# How a nanobody meets a STAS domain: helix, loop and side chain

## The starting pose

The target is a STAS domain-containing protein from Streptomyces, and the binder is a nanobody. Every structure and every binding outcome described here is computed, and none has been measured.

Target sequence: MDASSEDRPRGDVGFRQDGEGPVGVQYAAGGAWVIAARGDLDLTSLPPLDAALTAASAEHSQVILDVSGVTFGDSAFLNLMLRVHQNADLRVARPQPQLRRLLEITGADQVLDVRDDLDAVPRP

Starting nanobody: EVQLVESGGGLVQAGGSLRLSCVASGIIIEENNLAWYRQPPGNERDWVATIFDHSTLYADSVKGRFTVSRDNAKNTLYLQMNSLEPEDTATYYCWDIWNKIWGQGTLVTVSS

Backbone model:
Amino acid sequence: MDASSEDRPRGDVGFRQDGEGPVGVQYAAGGAWVIAARGDLDLTSLPPLDAALTAASAEHSQVILDVSGVTFGDSAFLNLMLRVHQNADLRVARPQPQLRRLLEITGADQVLDVRDDLDAVPRP
Amino acid sequence: EVQLVESGGGLVQAGGSLRLSCVASGIIIEENNLAWYRQPPGNERDWVATIFDHSTLYADSVKGRFTVSRDNAKNTLYLQMNSLEPEDTATYYCWDIWNKIWGQGTLVTVSS
């Protein structure tokens, strides 16, 4: 049992605790908002991630979605990412090989900014 | 057995239009991600468009000229190609991402 209680007065102050389900930690970095995602992402598991991405895209011009923990994504996940990208510049960071291939064969990688690292600071 | 059968290819002059069809069996087109690819002579297959539930993605080279649609009653995917250019000459393929099935292709030749 972890006795440490983290009492964060503002949930949007550049860091958000890891919750349950598909949304991991969230934090501000280099002018972008970073959201970690994990697990198998489909219509049944996506609503919390949808809410997090929608909120982030309304407040930040760049959102970085760290997908290193995503083991599966289907068309529902692709549709979510594309819809968020209409409202903000969405970077998809660290896709596992299956997701990277899905992004390639659907052409989504030609619309989304897909990167192998989680680097929130631009590298000239 | 999943099958995709393309048709509608042919010879057309630059500036013309063609509509390609991809008839599916063994899957329900409405429930699947389908894509159009094309293979220019002597080259690799290039992505053209992908249809999702609420959006369709297009390669930059075809945006504004090509439109994907579905007829769910006929289980058929369409590619409407307008303002065709010689660079659009290719064999066009329908691709089922989930089942990893290609159609046989249909040849489009755009003459200058």
């Amino acid at each position: 049992m972890d006795a440490s209680s983290e009492d964060r007065p503002r949930g949007d102050v550049g860091f958000r605790q890891d919750g349950e389900g598909p949304v991991g930690v969230q934090y501000a970095a280099g002018g972008a908002w970073v959201i970690a995602a994990r697990g198998d992402l489909d219509l049944t598991s996506l609503p919390p991630l949808d809410a997090a991405l929608t909120a982030a895209s309304a407040e930040h011009s760049q959102v970085i979605l760290d997908v290193s923990g995503v083991t599966f994504g289907d068309s529902a996940f692709l549709n979510l990412m594309l819809r968020v990208h209409q409202n903000a510049d969405l970077r998809v960071a660290r896709p596992q090989p299956q997701l990277r291939r899905l992004l390639e064969i659907t052409g989504a990688d030609q619309v989304l900014d897909v990167r192998d690292d989680l680097d929130a600071v631009p590298r000239p | 057995e999943v099958q995709l059968v393309e048709s509608g290819g042919g010879l057309v002059q630059a500036g013309g239009s063609l509509r390609l069809s991809c008839v599916a069996s063994g899957i329900i087109i409405e429930e699947n991600n389908l894509a159009w690819y094309r293979q220019p002579p002597g080259n690799e297959r290039d992505w053209v468009a992908t249809i999702f539930d609420h959006s369709t993605l297009y390669a930059d080279s075809v945006k504004g000229r090509f439109t994907v649609s579905r007829d769910n009653a006929k289980n058929t995917l369409y590619l409407q190609m307008n303002s065709l250019e010689p660079e659009d000459t290719a064999t066009y393929y329908c691709w089922d991402i989930w089942n990893k099935i290609w159609g046989q292709g249909t040849l489009v030749t755009v003459s200058s």

Residues are numbered sequentially along each chain. The starting nanobody, which is the first template, lies across two neighboring parts of the target. One is the helical stretch from Ser75 to Gln86, whose exposed face mixes leucines with polar residues. The other is the segment around Ile105, Thr106 and Gly107, leading on to Ala108 and Gln110.

CDR2 covers much of this ground. The binder's Phe52 rests against the target's Leu78, Asn79, Leu82 and Thr106, while its Leu57 sits on Leu82 and Ala108. The binder's Thr50 contacts Thr106 and hydrogen-bonds to its backbone. In the framework, Tyr37 and Trp47 hydrogen-bond to the backbones of the target's Ile105 and Thr106 respectively, and Trp47 also covers Gly107 and Gln110. CDR1 contributes Asn33, against Ser75, and CDR3 contributes Ile97, against Ile105 and Thr106.

## CDR3 beside Ile105

The first mutant carries W95N. In the template, Trp95 of CDR3 only grazes the target's Ile105. The swap is predicted to be harmful, and the model finds no reliable placement for the mutant. Asparagine is smaller and more polar than tryptophan, which probably suits a site beside an isoleucine less well. The template stays as it was.

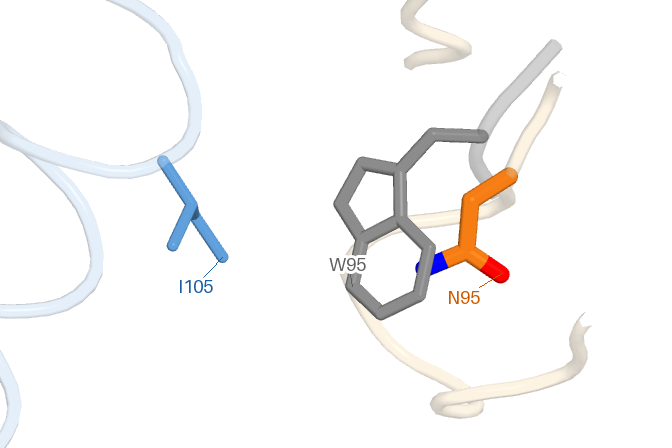
W95N on the binder, with the old side chain in gray, the new one in orange and the target's Ile105 in blue. Throughout, dashed lines are the polar contacts of just the one model drawn; the description keeps to bonds found in a majority of the models.

## CDR2 across the helix

The next mutant combines A35G, F52Y and L57N. Ala35 has no lasting contact with the target, whereas Phe52 and Leu57 both cover Leu82, with Phe52 also reaching Leu78, Asn79 and Thr106 and Leu57 reaching Ala108. Predicted binding is weaker, and no trustworthy pose emerges. Putting polar asparagine in place of leucine next to Leu82 and Ala108 may contribute, but the three swaps cannot be separated. The template is kept.

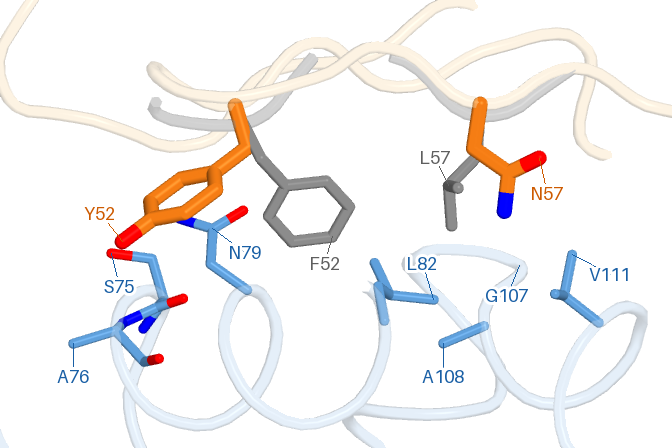
F52Y and L57N laid onto the earlier design's pose, near the target's Ser75, Ala76, Asn79, Leu82, Gly107, Ala108 and Val111.

D53G is tried alone. The binder's Asp53 makes only light contact with the target's Asn79. Even so, the mutant comes out behind in the prediction, again without a dependable pose. Glycine removes the side chain and its charge and makes the loop more flexible, which may matter more here than the slight contact suggests. The template does not change.

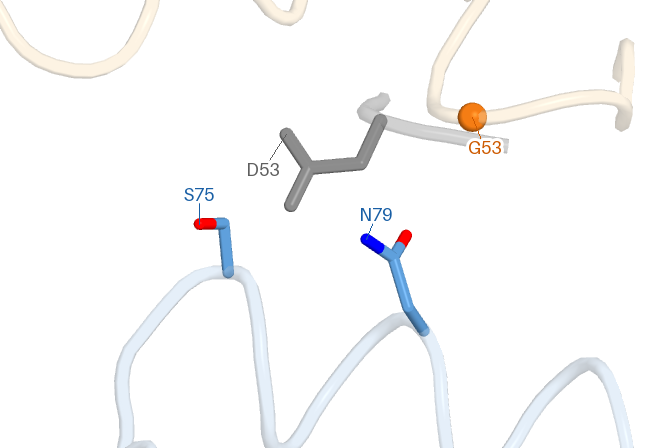
D53G on the binder, near the target's Ser75 and Asn79.

F52V replaces the phenylalanine that lies on Leu78, Asn79, Leu82 and Thr106. Predicted affinity falls, and the mutant's position on the target is left uncertain. Valine is still hydrophobic but much smaller, so it probably covers less of this surface in the present template, which remains in place.

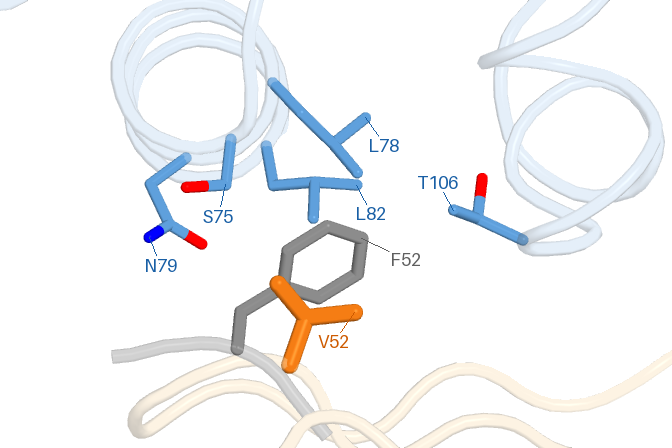
F52V on the binder, near the target's Ser75, Leu78, Asn79, Leu82 and Thr106.

F52K puts a lysine at the same position, against the same four target residues. The swap is predicted to weaken binding, with no confident placement. A positively charged side chain is likely to be a poor replacement for an aromatic ring beside two leucines. The template carries on unchanged.

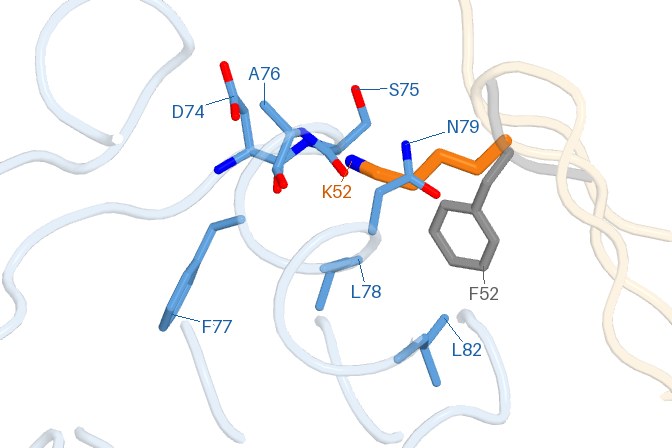
F52K laid onto the earlier design's pose, near the target's Asp74, Ser75, Ala76, Phe77, Leu78, Asn79 and Leu82.

T50D moves to the other side of CDR2, where the side chain of Thr50 hydrogen-bonds to the backbone of the target's Thr106 and also rests on that residue. This mutant is predicted to be harmful, and its pose cannot be trusted. Aspartate adds a negative charge and loses threonine's methyl group, a likely handicap in such a close contact. The template is retained.

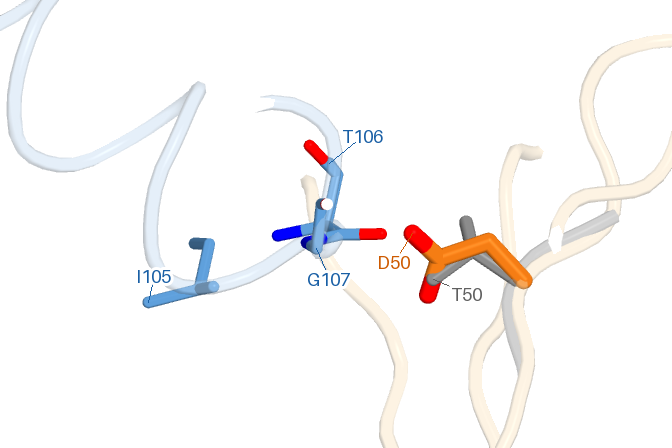
T50D laid onto the earlier design's pose, near the target's Ile105, Thr106 and Gly107.

The following mutant joins I29V, D53G and I97V. Ile29 has no steady contact with the target, Asp53 lightly touches Asn79, and Ile97 sits on Ile105 and Thr106. Predicted binding is weaker, and the model offers no firm pose. D53G has already fared poorly alone in this template, so it may account for some of the loss; the shares of the two valines, each slightly smaller than isoleucine, remain unknown. The template stands.

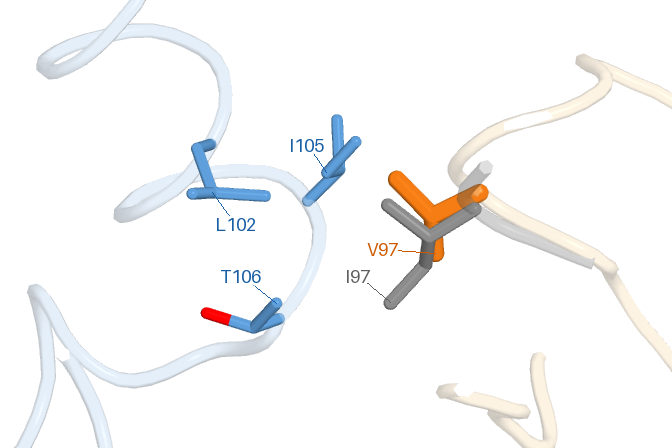
I97V laid onto the earlier design's pose, near the target's Leu102, Ile105 and Thr106.

F52Y is now tested by itself, at the phenylalanine facing Leu78, Asn79, Leu82 and Thr106. It comes out behind in the prediction, with the placement unresolved. Tyrosine keeps the ring but adds a polar hydroxyl, which may be unwelcome so close to the leucines. The template is still the starting design.

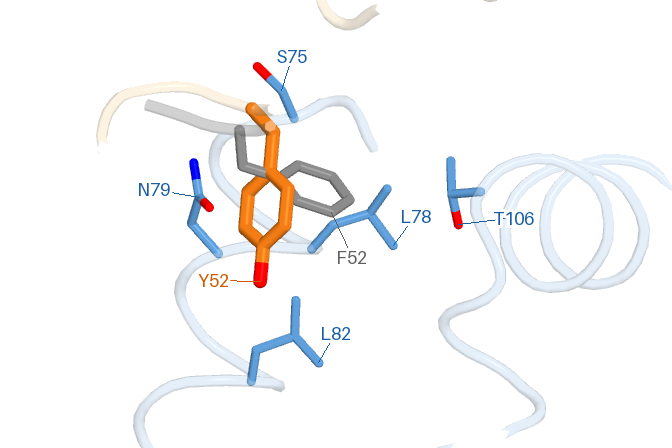
F52Y laid onto the earlier design's pose, near the target's Ser75, Leu78, Asn79, Leu82 and Thr106.

## CDR1 and the far end of CDR2

This mutant combines N33I, H54P and S55F. Asn33 rests on the target's Ser75, His54 lightly touches Asn79, and Ser55 has only slight contact with Asn79 and Leu82. The set is predicted to be very helpful, and it becomes the new template. Phe55 now lies on Asn79, Leu82, Arg83 and Gln86, while Ile33 keeps the Ser75 contact, Pro54 still only brushes Asn79, and Phe52 gives up Thr106. The large aromatic side chain at position 55 is a plausible source of the gain, though the swaps were not tested separately.

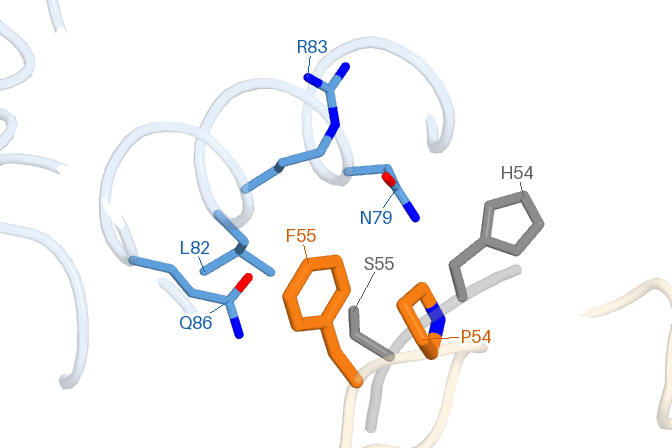
S55F and H54P on the binder, near the target's Asn79, Leu82, Arg83 and Gln86.

From this template, the next mutant takes I33P, F55Y and L57V. Ile33 sits on Ser75, Phe55 on Asn79, Leu82, Arg83 and Gln86, and Leu57 on Leu82, Ala108 and Val111. Predicted affinity falls sharply, and no reliable pose is found. Proline restricts the backbone and valine is smaller than leucine, so either could hurt, as could the hydroxyl of tyrosine; the combination does not say which. The template is unchanged.

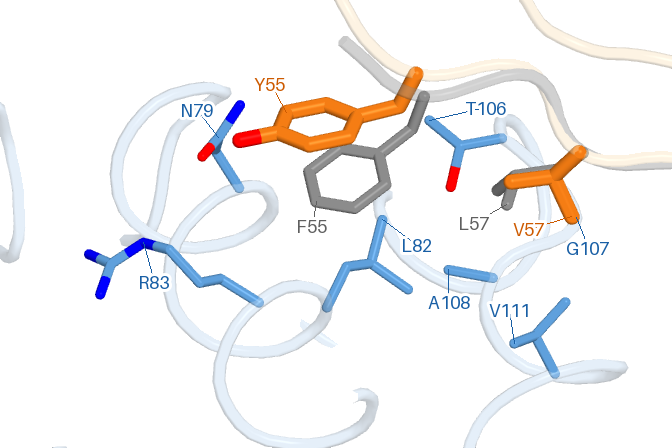
F55Y and L57V laid onto the earlier design's pose, near the target's Asn79, Leu82, Arg83, Thr106, Gly107, Ala108 and Val111.

Another mutant brings together T50N, F55M and W98F. Thr50 contacts Thr106 and hydrogen-bonds to its backbone, Phe55 covers its four helix residues, and Trp98 of CDR3 lies on the target's Asp74, Ser75 and Leu102. The prediction is much weaker binding, with no settled arrangement. Losing the aromatic ring at position 55 may be part of the reason, but the three effects are entangled. The same template goes forward.

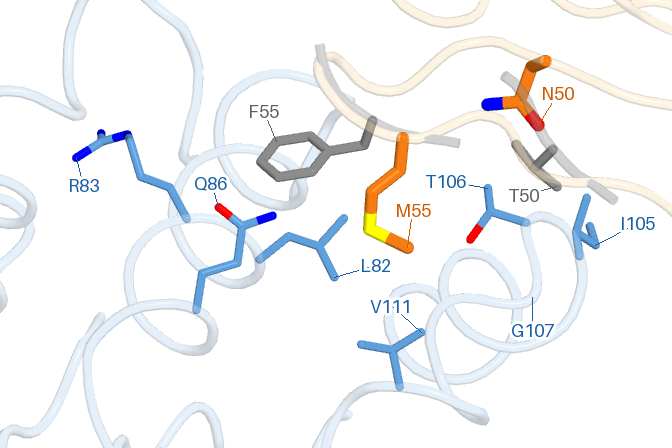
F55M and T50N on the binder, near the target's Leu82, Arg83, Gln86, Ile105, Thr106, Gly107 and Val111.

F55I isolates position 55, where the phenylalanine touches Asn79, Leu82, Arg83 and Gln86. The single swap is predicted to be severely harmful, and the pose is lost. Isoleucine is also hydrophobic, so greasiness alone seems insufficient; the larger, flat aromatic ring probably suits this mixed surface better. Phe55 stays in the template.

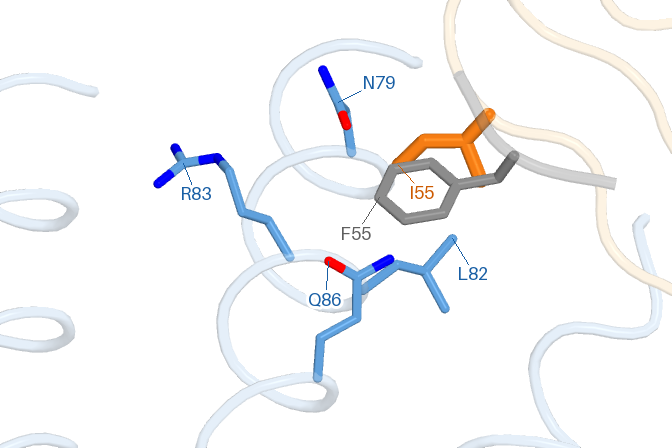
F55I on the binder, near the target's Asn79, Leu82, Arg83 and Gln86.

## CDR3 near Asp74

W98M changes the CDR3 tryptophan that lies on the target's Asp74, Ser75 and Leu102. Predicted binding is stronger, and the mutant becomes the template. Yet Met98 has no steady contact with the target, and a hydrogen bond from the backbone of the binder's Asp53 to Asn79 disappears as well. The listed contacts therefore do not explain the improvement.

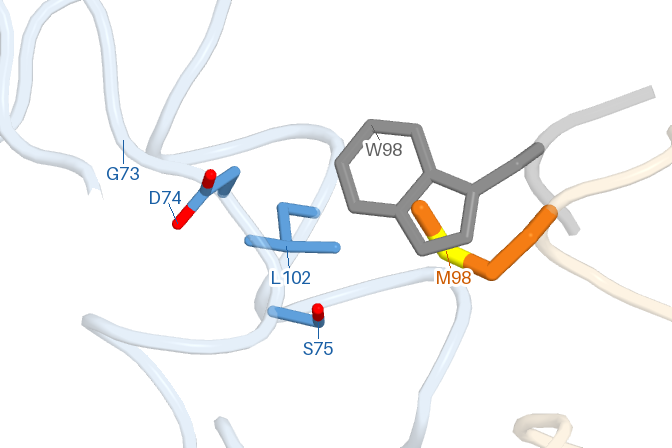
W98M on the binder, near the target's Gly73, Asp74, Ser75 and Leu102.

## All three loops around the helix

The next mutant has I33F, F55D and I97V. Ile33 now has only light contact with Ser75 and Thr106, Phe55 holds its place on Asn79, Leu82, Arg83 and Gln86, and Ile97 rests on Ile105 and Thr106. Predicted binding is far weaker, with no credible pose. Swapping a large aromatic for a small, charged aspartate at position 55 is a likely contributor, though not an isolated one. The template holds.

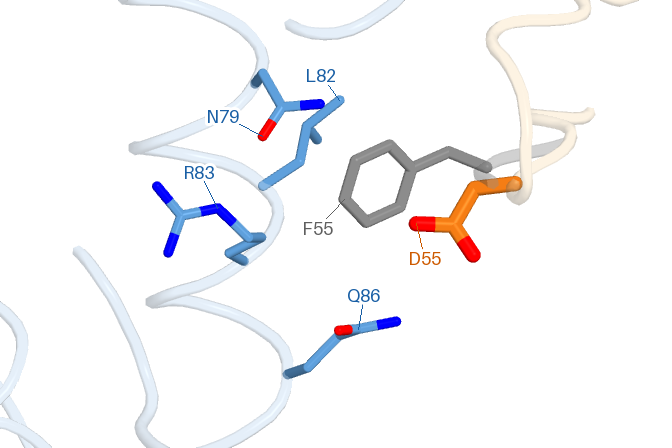
F55D laid onto the earlier design's pose, near the target's Asn79, Leu82, Arg83 and Gln86.

F52P alters the phenylalanine that, in this template, touches Ser75, Leu78 and Asn79. The swap is predicted to weaken binding greatly, and the model cannot place the mutant with confidence. Proline offers less hydrophobic surface than phenylalanine and stiffens the loop, either of which could be at fault. The template is again kept.

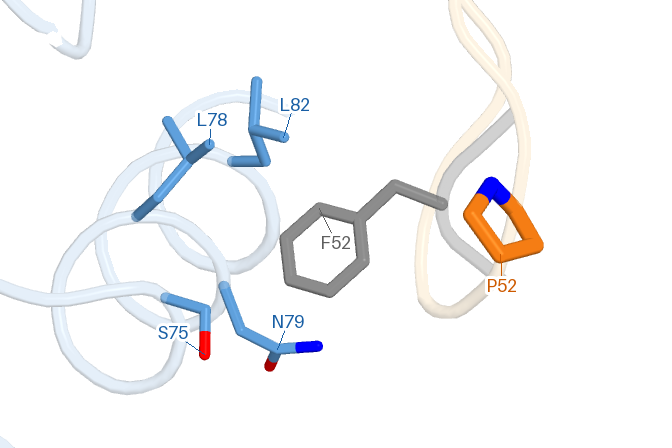
F52P laid onto the earlier design's pose, near the target's Ser75, Leu78, Asn79 and Leu82.

F52V, D53G and K100D are made together. Phe52 has the contacts just described, Asp53 lightly touches Asn79, and Lys100 has no steady contact with the target. The mutant comes out ahead in the prediction and replaces the template. Val52 keeps Ser75 and Leu78, Gly53 still grazes Asn79, and Asp100 stays free of steady contacts; Ile33 regains Ser75, and Thr50 regains its packing on Thr106. F52V and D53G each fared poorly alone in the starting design, so their effect seems to depend on the surroundings, perhaps including Phe55. The contribution of K100D is unknown.

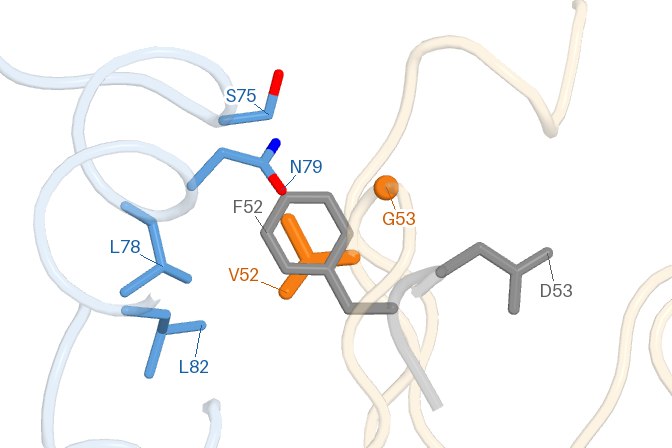
F52V and D53G on the binder, near the target's Ser75, Leu78, Asn79 and Leu82.

This last mutant is the overall best, with predicted binding far stronger than that of the starting design.

Final nanobody: EVQLVESGGGLVQAGGSLRLSCVASGIIIEENILAWYRQPPGNERDWVATIVGPFTLYADSVKGRFTVSRDNAKNTLYLQMNSLEPEDTATYYCWDIMNDIWGQGTLVTVSS

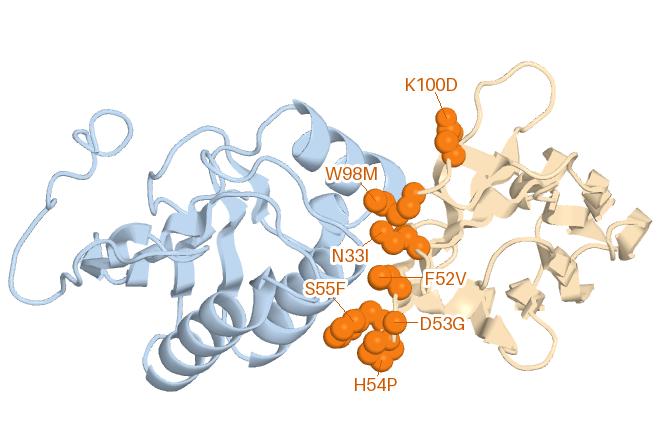
The whole final complex, with the target in pale blue, the binder in pale orange and the side chains that differ from the start as orange spheres.

## What this target wants from a binder

The predictions favor a phenylalanine at binder position 55, lying on the target's Asn79, Leu82, Arg83 and Gln86. Isoleucine fails there alone; tyrosine, methionine and aspartate fail only in combinations, so their separate costs are less certain.

Position 52 needs a hydrophobic side chain whose best size depends on its neighbors. Phenylalanine suits the early template, while valine appears in the final design, touching Ser75 and Leu78. Lysine, tyrosine and proline are best avoided in the settings tried. Glycine at 53 is similarly dependent on context.

Around Thr106, the predictions favor keeping Thr50, small and able to hydrogen-bond to the target's backbone, together with the framework pair Tyr37 and Trp47, which were never varied. Aspartate at 50 is a poor choice; asparagine is suspect, but was tested only alongside other swaps. Leu57 and Ile97 give hydrophobic cover over Leu82 and Ala108, and over Ile105 and Thr106, and every combination that altered them lost ground. Trp95 is worth keeping beside Ile105.

Isoleucine at 33 fits the final design, against Ser75 and Thr106, though its own contribution was never isolated. At 98, methionine is favored over tryptophan for reasons the contacts leave open. The broad advice is to match hydrophobic side chains to the leucines and Ile105, keep an aromatic ring over Arg83 and Gln86, avoid placing charge in these close contacts, and retest a swap when its surroundings change.